# Side-chain recognition between a nanobody and an S24 family peptidase

The target was an S24 family peptidase from Intrasporangiaceae, possibly a single domain of a larger protein.

Target sequence: MIVPALVRVRGRSMLPTYREGDVLLVLRGLAPRPGRAHVVDLPPDAHGRPRPLAVKRVTGPDPDDPTRWWLDTDNPGEGVTSFDVGSVPRSAVRAVVLGLVRRPLG

Starting nanobody (VHH), 113 residues: QVQLVESGGGLVQPGRSLRLSCAASGYSIKHYSMAWYRQAPGKQRELVASITSIGNTNYADSVKGRFTISRDNGKNTVYLQMNSLKPEDTAVYYCNVGHRSYWGQGTQVTVSS

The two are predicted to dock like this:
Amino acid sequence: MIVPALVRVRGRSMLPTYREGDVLLVLRGLAPRPGRAHVVDLPPDAHGRPRPLAVKRVTGPDPDDPTRWWLDTDNPGEGVTSFDVGSVPRSAVRAVVLGLVRRPLG
Amino acid sequence: QVQLVESGGGLVQPGRSLRLSCAASGYSIKHYSMAWYRQAPGKQRELVASITSIGNTNYADSVKGRFTISRDNGKNTVYLQMNSLKPEDTAVYYCNVGHRSYWGQGTQVTVSS
């Protein structure tokens, strides 16, 4: 079942592609689409605390485990990537980003 | 089988330049972040530079303004241009696909009078 939704970008990890406060149109229920941004569920932090849902780029399957997906950010040095936490299962890839709906002016 | 092969290292005088190459085979690099690390004797391996799949870069403070990472997805290759080399840059340099299992054999860079 494919379900459209709107999400708001938080943080700076997807600059310059998406900015803090951008509203994105996303589709839930699709298979991961390599090369596109996605809404993803990240592993817990080093202290075991859950992380909020995030917008990351799904770059492709993990070369060591093709059932898992590799995550990156568009703003290097900002935010959590698979360099930090490894690849994620398909269930953690919650939605495909279709594009920007609205960008706040300030 | 994923392989990463580094080349371009050597012995150079301080202030000179080197260009390292990392050729990948067994997969396409175009969708992955790539990185250069270095390791001097008796030290831990440290990140030098990284480049995202869309071309955005990050550098260790010790190399900012001197080193440039780049990628050529058509050649399945990542480069590190190292300018104004210092003795402190002496190390074995490794490229990495951002996955803990895939390291090359490294290329030695020695900066000495």

The site combined strand residues (Gly35, Arg57, Thr59, Trp70, Asp72), helical Phe83, and loop residues (Pro16, Thr17, Pro34, Asp62 to Asp64, Thr73 to Pro76). All structures and binding effects described here were computed, not measured. Numbering runs sequentially along each chain, without an antibody scheme. Every edit was made in the nanobody, and each mutant was built from and compared with the incumbent, the best design up to that point.

1. The first mutant carried p.Thr52Ser in CDR2. The starting design had no reliable placement on the target, so no partners could be assigned to Thr52. The ranking was essentially unchanged. Removing a methyl group while keeping the hydroxyl left the placement just as uncertain, and the starting design remained the incumbent.

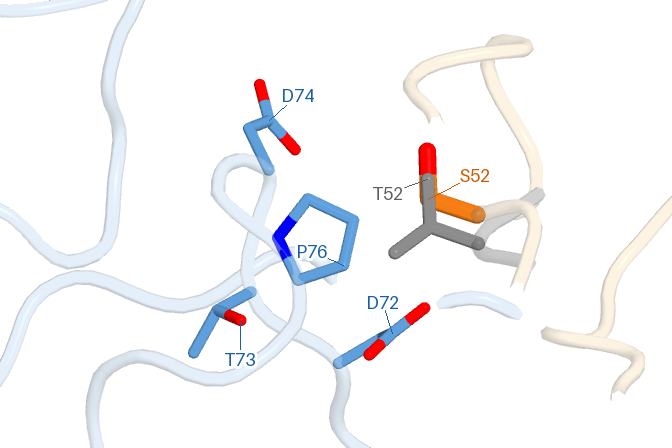
The p.Thr52Ser edit near target Asp72, Thr73, Asp74 and Pro76, with the old side chain gray, the new one orange and target residues blue. Here and below, any dashes link polar atoms that lie close in one sampled model; the text follows the consensus of the predictions, so the two can differ.

2. The edit p.Arg100Pro replaced a long, charged CDR3 residue whose contacts were likewise undefined. The modelled interface improved greatly, and this mutant became the incumbent. The nanobody now had a credible placement, with Pro100 against target Trp70 and Phe83. Proline's nonpolar ring suits aromatic faces, and its restricted backbone may also have steadied the loop.

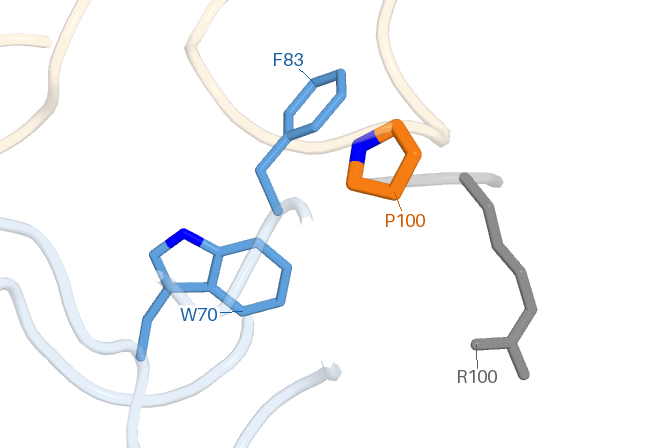
The p.Arg100Pro edit with target Trp70 and Phe83.

3. This mutant combined p.Ile54Lys in CDR2 with p.Gly98Phe, p.His99Trp and p.Pro100Thr in CDR3. Ile54 had rested on target Asp74, and Gly98 had made a backbone hydrogen bond to target Trp70. His99 had hydrogen-bonded to target Asp62 and lain against Pro63 and Trp70, while Pro100 had met the aromatic pair. The mutant ranked far worse and was set aside. No dependable placement survived. Crowding of CDR3 and loss of the proline were plausible causes, but the edits could not be judged separately.

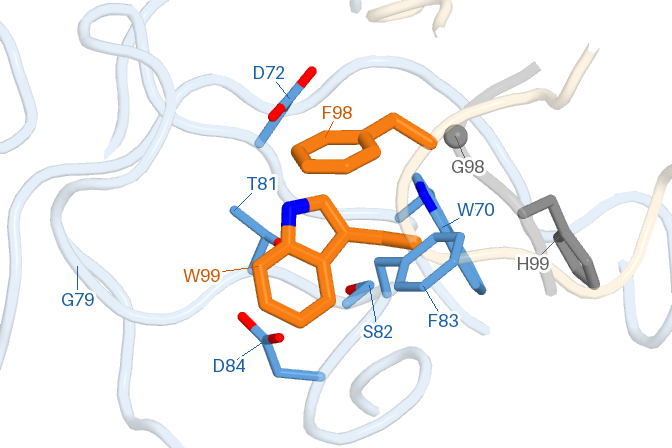
The p.His99Trp and p.Gly98Phe edits, laid onto the earlier design's pose, near target Trp70, Asp72 and Thr81 to Asp84.

4. In CDR1, p.Tyr32Ala removed a ring that had pressed on target Thr59 and Trp70, along with a hydrogen bond to the backbone of target Pro61. The mutant came out ahead in the prediction and took over as incumbent. Ala32 only grazed target Thr59 and Asp72, so new contacts did not explain the gain. The smaller residue perhaps let the surrounding loops settle more comfortably.

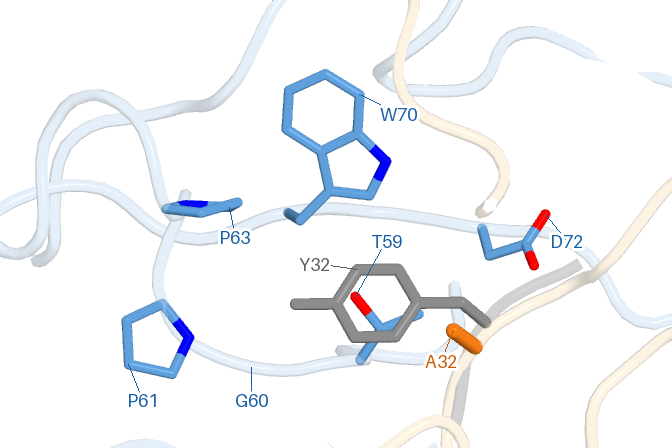
The p.Tyr32Ala edit with target Thr59, Pro61, Pro63, Trp70 and Asp72.

5. The edit p.Gly98Leu added a side chain to the CDR3 residue whose backbone had hydrogen-bonded to target Trp70. The modelled interface deteriorated sharply, and glycine was retained. The nanobody could no longer be placed with confidence. Leucine has the same backbone bonding groups, so the likely problem was lack of room or a loop shape requiring glycine. Either would also fit the phenylalanine in mutant 3.

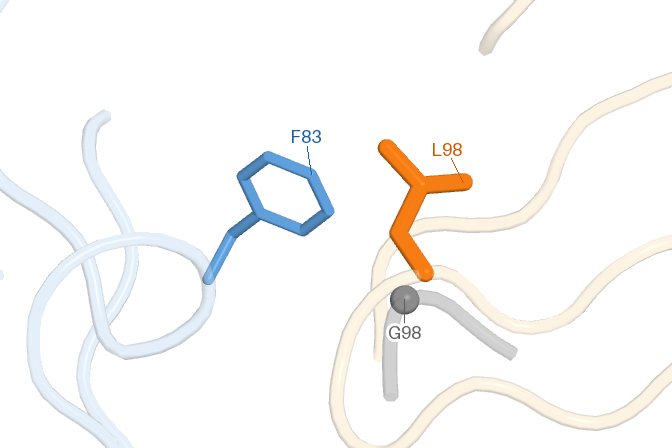
The p.Gly98Leu edit with target Phe83.

6. In CDR2, p.Ser53Asn enlarged a residue that had only brushed target Arg57. This mutant fell far behind in the prediction and was dropped. Its position on the target became uncertain, which so faint an original contact did not explain. Serine may have supported the CDR2 turn or occupied a space too tight for an amide.

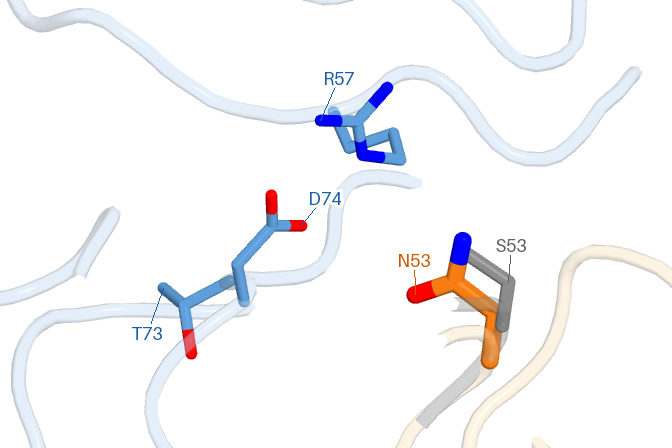
The p.Ser53Asn edit with target Arg57, Thr73 and Asp74.

7. The next mutant joined p.His31Phe and p.Ala32Tyr in CDR1 to p.His99Asn and p.Ser101Asn in CDR3. His31 had covered target Pro34, Gly35 and Thr59, and Ala32 had made only glancing contact. His99 had engaged target Asp62, Pro63 and Trp70, and Ser101 had hydrogen-bonded to target Asp64. The combination ranked much worse, so the incumbent stood. Phe31 met target Pro34 and Thr59, and Tyr32 reached Pro61, Pro63 and Trp70. Asn99 stayed by target Trp70 but traded Asp62 for Ser82, while Asn101 found no stable partner. Nanobody Ser33 also lost its backbone bond to target Asp72. The pattern suggested a shifted interface, with no single edit identifiable as the cause.

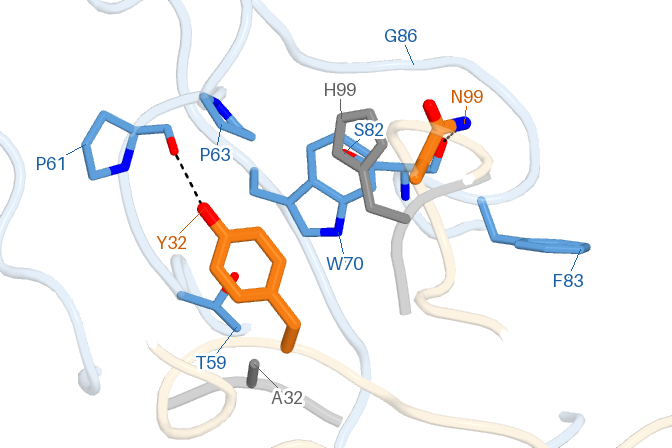
The p.His99Asn and p.Ala32Tyr edits with target Thr59, Pro61, Pro63, Trp70, Ser82 and Phe83.

8. The edit p.Met34Leu changed a CDR1 residue that had no persistent contact with the target. The modelled interface improved, and the edit was carried forward. Leu34 made no lasting contact either, but the hydrogen bond to target Asp64 passed from nanobody Ser101 to His99. This position usually faces the nanobody core, so altered packing beneath the loops was a plausible indirect cause.

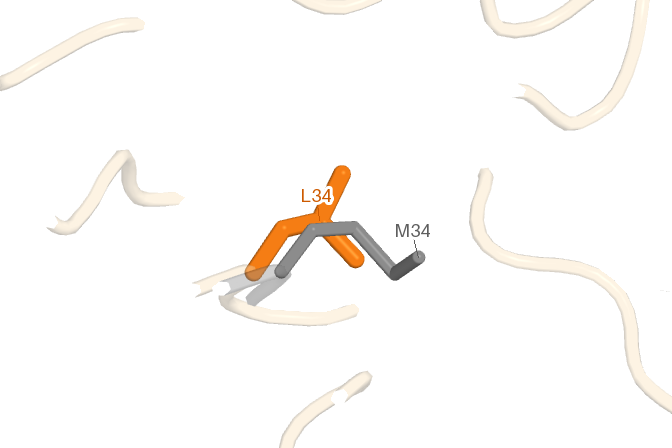
The p.Met34Leu edit, with no target residue close enough to be drawn.

9. Here p.His31Phe and p.Ser101Asn were combined with p.Asn56Ser and p.Asn58Ala in CDR2. His31 had lain over target Pro34, Gly35 and Thr59, and Ser101 had been only marginally in touch with target Asp64. Both asparagines had rested on target Pro76, with Asn56 also hydrogen-bonding to the backbone of Asp74. The mutant ranked better and became the incumbent. Phe31 covered the same patch as histidine, Ser56 and Ala58 kept the proline contact, and Asn101 took over the bond to target Asp64 from His99. A more hydrophobic ring at 31 and a longer reach at 101 may have helped, although credit belonged to the set. Both edits had also appeared in mutant 7, showing that the accompanying changes mattered.

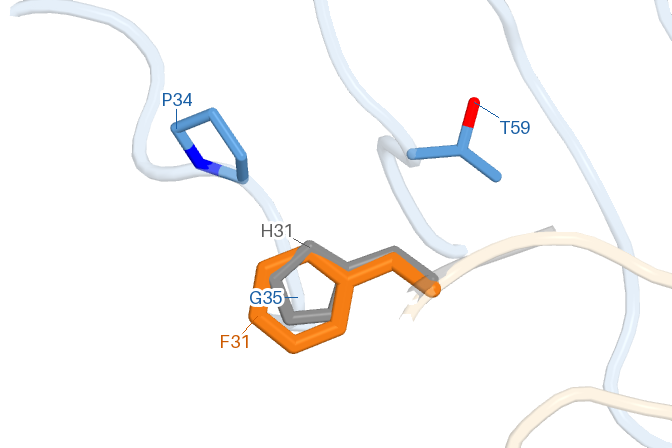
The p.His31Phe edit with target Pro34, Gly35 and Thr59.

10. With p.Phe31Ile, a branched aliphatic group replaced the CDR1 ring lying on target Pro34, Gly35 and Thr59. The mutant came out behind in the prediction, and phenylalanine stayed. Ile31 reached the same residues, so the difference probably lay in the quality of fit. A flat ring can cover a proline and the exposed backbone of a glycine more evenly than a branched chain.

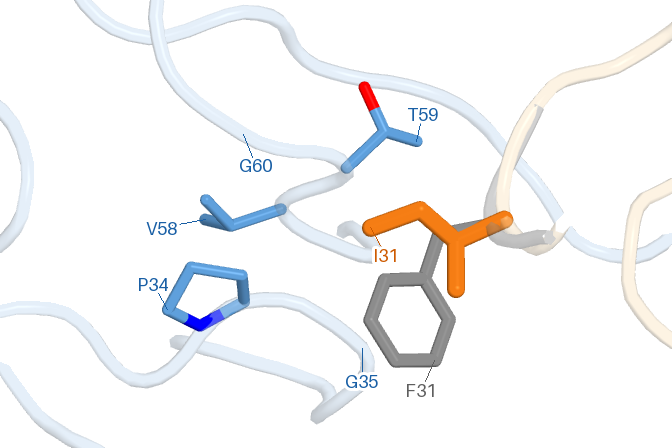
The p.Phe31Ile edit with target Pro34, Gly35 and Val58 to Gly60.

11. The edit p.His99Glu altered the CDR3 residue that had hydrogen-bonded to target Asp62 and leaned on Pro63 and Trp70. A steep deterioration of the modelled interface followed, and histidine was kept. No reliable placement remained. Glutamate probably brought negative charge too near target Asp62 and Asp64 while giving up a compact ring able to donate a hydrogen bond. The tryptophan and asparagine tried earlier had not reproduced histidine's shape either.

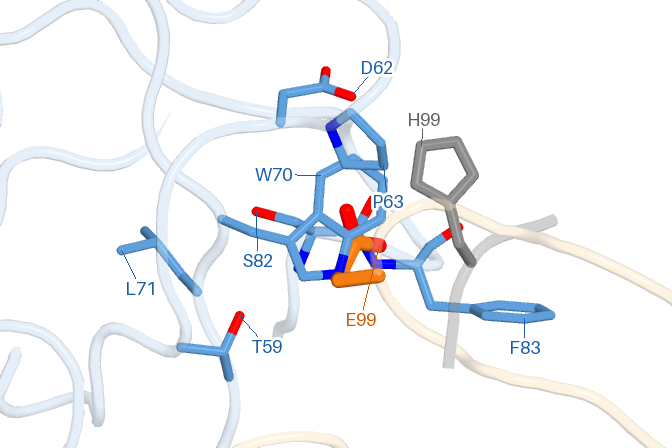
The p.His99Glu edit, laid onto the earlier design's pose, near target Asp62, Pro63, Trp70 and Phe83.

12. This mutant changed every CDR, through p.Phe31Thr, p.Ser56Asp, p.Pro100Ser and p.Asn101Arg. On the target, Phe31 had covered Pro34, Gly35 and Thr59, Ser56 had met Pro76, Pro100 had sat against Trp70 and Phe83, and Asn101 had bonded to Asp64. It ranked far worse and was not pursued. The prediction gave no trustworthy arrangement of the complex. Replacing both nonpolar rings with small polar groups probably removed useful packing, though the new charges could also have contributed.

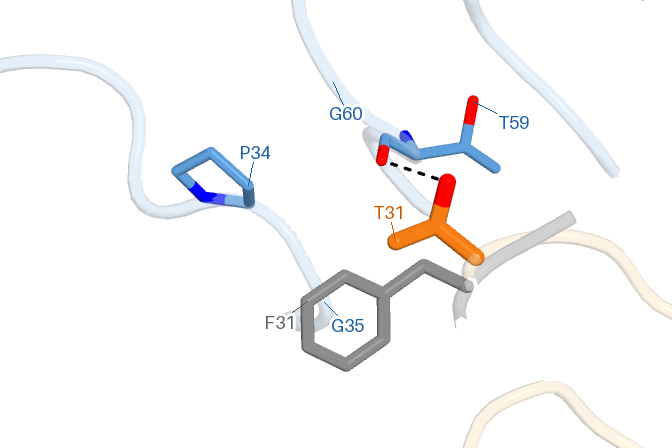
The p.Phe31Thr edit with target Pro34, Gly35, Thr59 and Gly60.

13. The CDR1 edits p.Tyr27Gln and p.Phe31Leu were made together with p.Asn96Tyr and p.Pro100Phe in CDR3. Tyr27 had rested on target Pro63, and Phe31 on target Pro34, Gly35 and Thr59. Asn96 had skimmed target Phe83, while Pro100 had contacted both Trp70 and Phe83. The prediction put this mutant far behind, leaving the incumbent in place. Gln27 had no stable partner, and Leu31 lost target Thr59. Tyr96 pressed on target Phe83, but Phe100 moved to Pro63, and His99 shifted toward target residues 59 to 61. The CDR3 hydrogen bonds to target Trp70, Asp62 and Asp64 disappeared. Added bulk may have displaced the loop, although no edit was isolated.

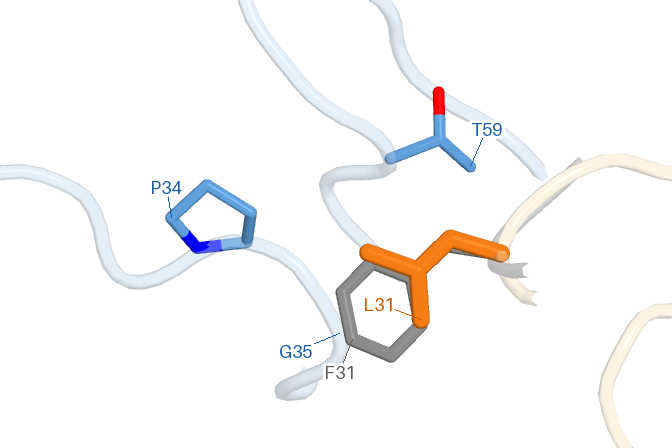
The p.Phe31Leu edit with target Pro34, Gly35 and Thr59.

14. In CDR2, p.Ala58Gly removed the methyl group of a residue in contact with target Pro76. The mutant ranked about level with the incumbent, which was retained. Gly58 kept only a faint touch on the proline, suggesting that this contact contributed little to predicted binding.

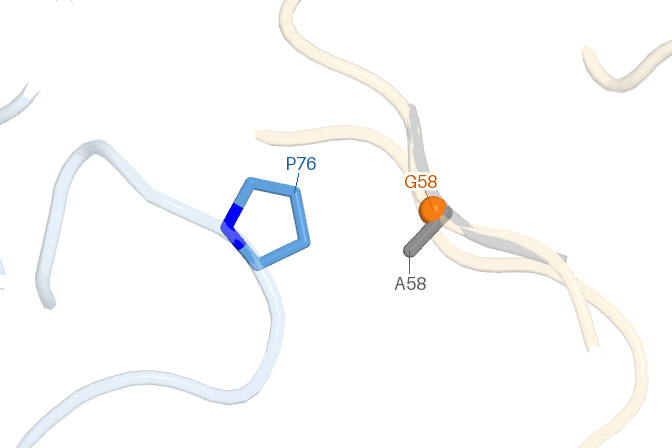
The p.Ala58Gly edit with target Pro76.

15. The edit p.Thr52Ala removed a CDR2 hydroxyl. Thr52 had hydrogen-bonded to the backbone of target Asp74 and nestled against Asp74 and Pro76. The prediction showed no appreciable change, and threonine stayed. Ala52 preserved the packing without the hydrogen bond. That bond may have been worth little more than the interactions with water that it replaced.

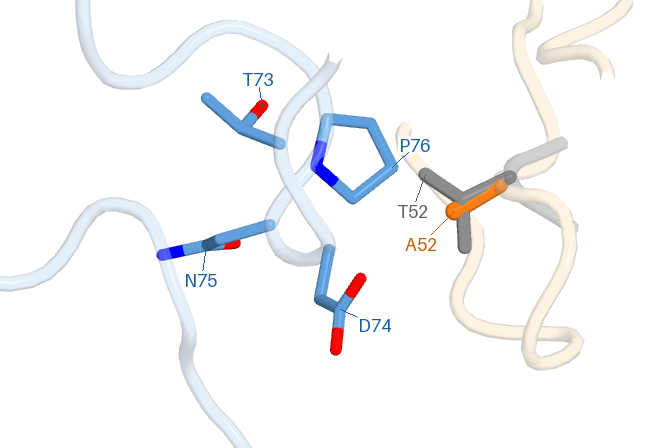
The p.Thr52Ala edit with target Thr73 to Pro76.

16. This mutant paired p.Ala32Ser and p.Ser33Ala in CDR1 with p.Ser50Ile and p.Thr57Val in CDR2. Ser33 had hydrogen-bonded to target Asp72 through both backbone and side chain. Ala32 had lightly touched target Thr59 and Asp72, and Ser50 and Thr57 had just reached target Pro76. The modelled interface deteriorated severely, and the edits were discarded. Ile50 gained firmer contact with the proline, while Ser32 and Val57 remained marginal. Ala33 no longer bonded to target Asp72, and the CDR3 bonds to Asp62 and Asp64 were also lost. Removing the Ser33 hydroxyl was a plausible cause, but it was never tested alone.

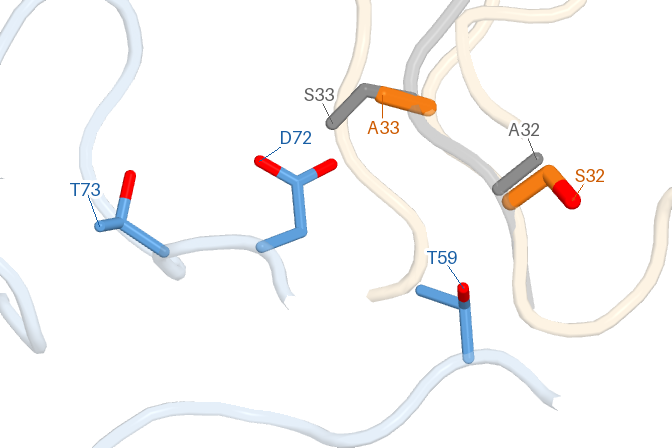
The p.Ser33Ala and p.Ala32Ser edits with target Thr59, Asp72 and Thr73.

The best design overall was mutant 9, carrying p.His31Phe, p.Tyr32Ala, p.Met34Leu, p.Asn56Ser, p.Asn58Ala, p.Arg100Pro and p.Ser101Asn. It ranked far better than the start, and its interface was predicted with confidence.

Final sequence: QVQLVESGGGLVQPGRSLRLSCAASGYSIKFASLAWYRQAPGKQRELVASITSIGSTAYADSVKGRFTISRDNGKNTVYLQMNSLKPEDTAVYYCNVGHPNYWGQGTQVTVSS

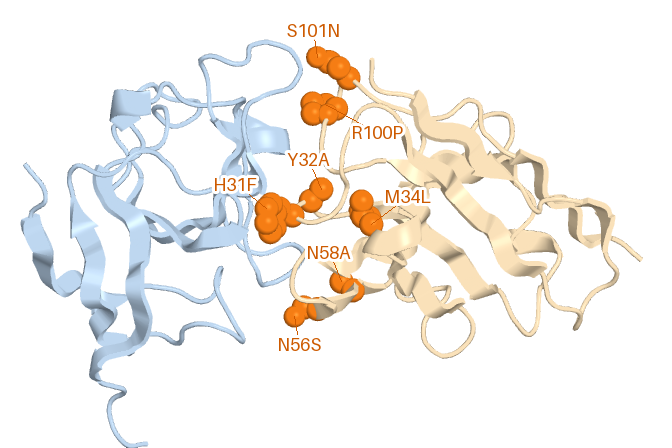
The whole final complex, with the target pale blue, the nanobody pale orange and side chains that differ from the start as orange spheres.

The predictions favored a compact CDR3 built from Gly98, with its backbone bonded to target Trp70, His99, bonded to target Asp62, and Pro100, set against target Trp70 and Phe83. Beside them, the polar side chains of Asn101 and Tyr102 engaged target Asp64, while Tyr27 and Tyr102 met target Pro63. In CDR1, they favored an aromatic ring at 31 over target Pro34, Gly35 and Thr59, a small residue at 32, and leucine at 34. Ser33 supplied a hydroxyl to target Asp72, though its individual worth remained uncertain. In CDR2, Ile54 lay on target Pro16 and Asp74, and small residues at 52, 56 and 58 surrounded target Pro76, with further trimming tolerated at 52 or 58. The changes to avoid, on these predictions, were bulk at 98, an acid at 99, a return to arginine at 100, asparagine at 53, tyrosine at 32 and isoleucine in place of the ring at 31.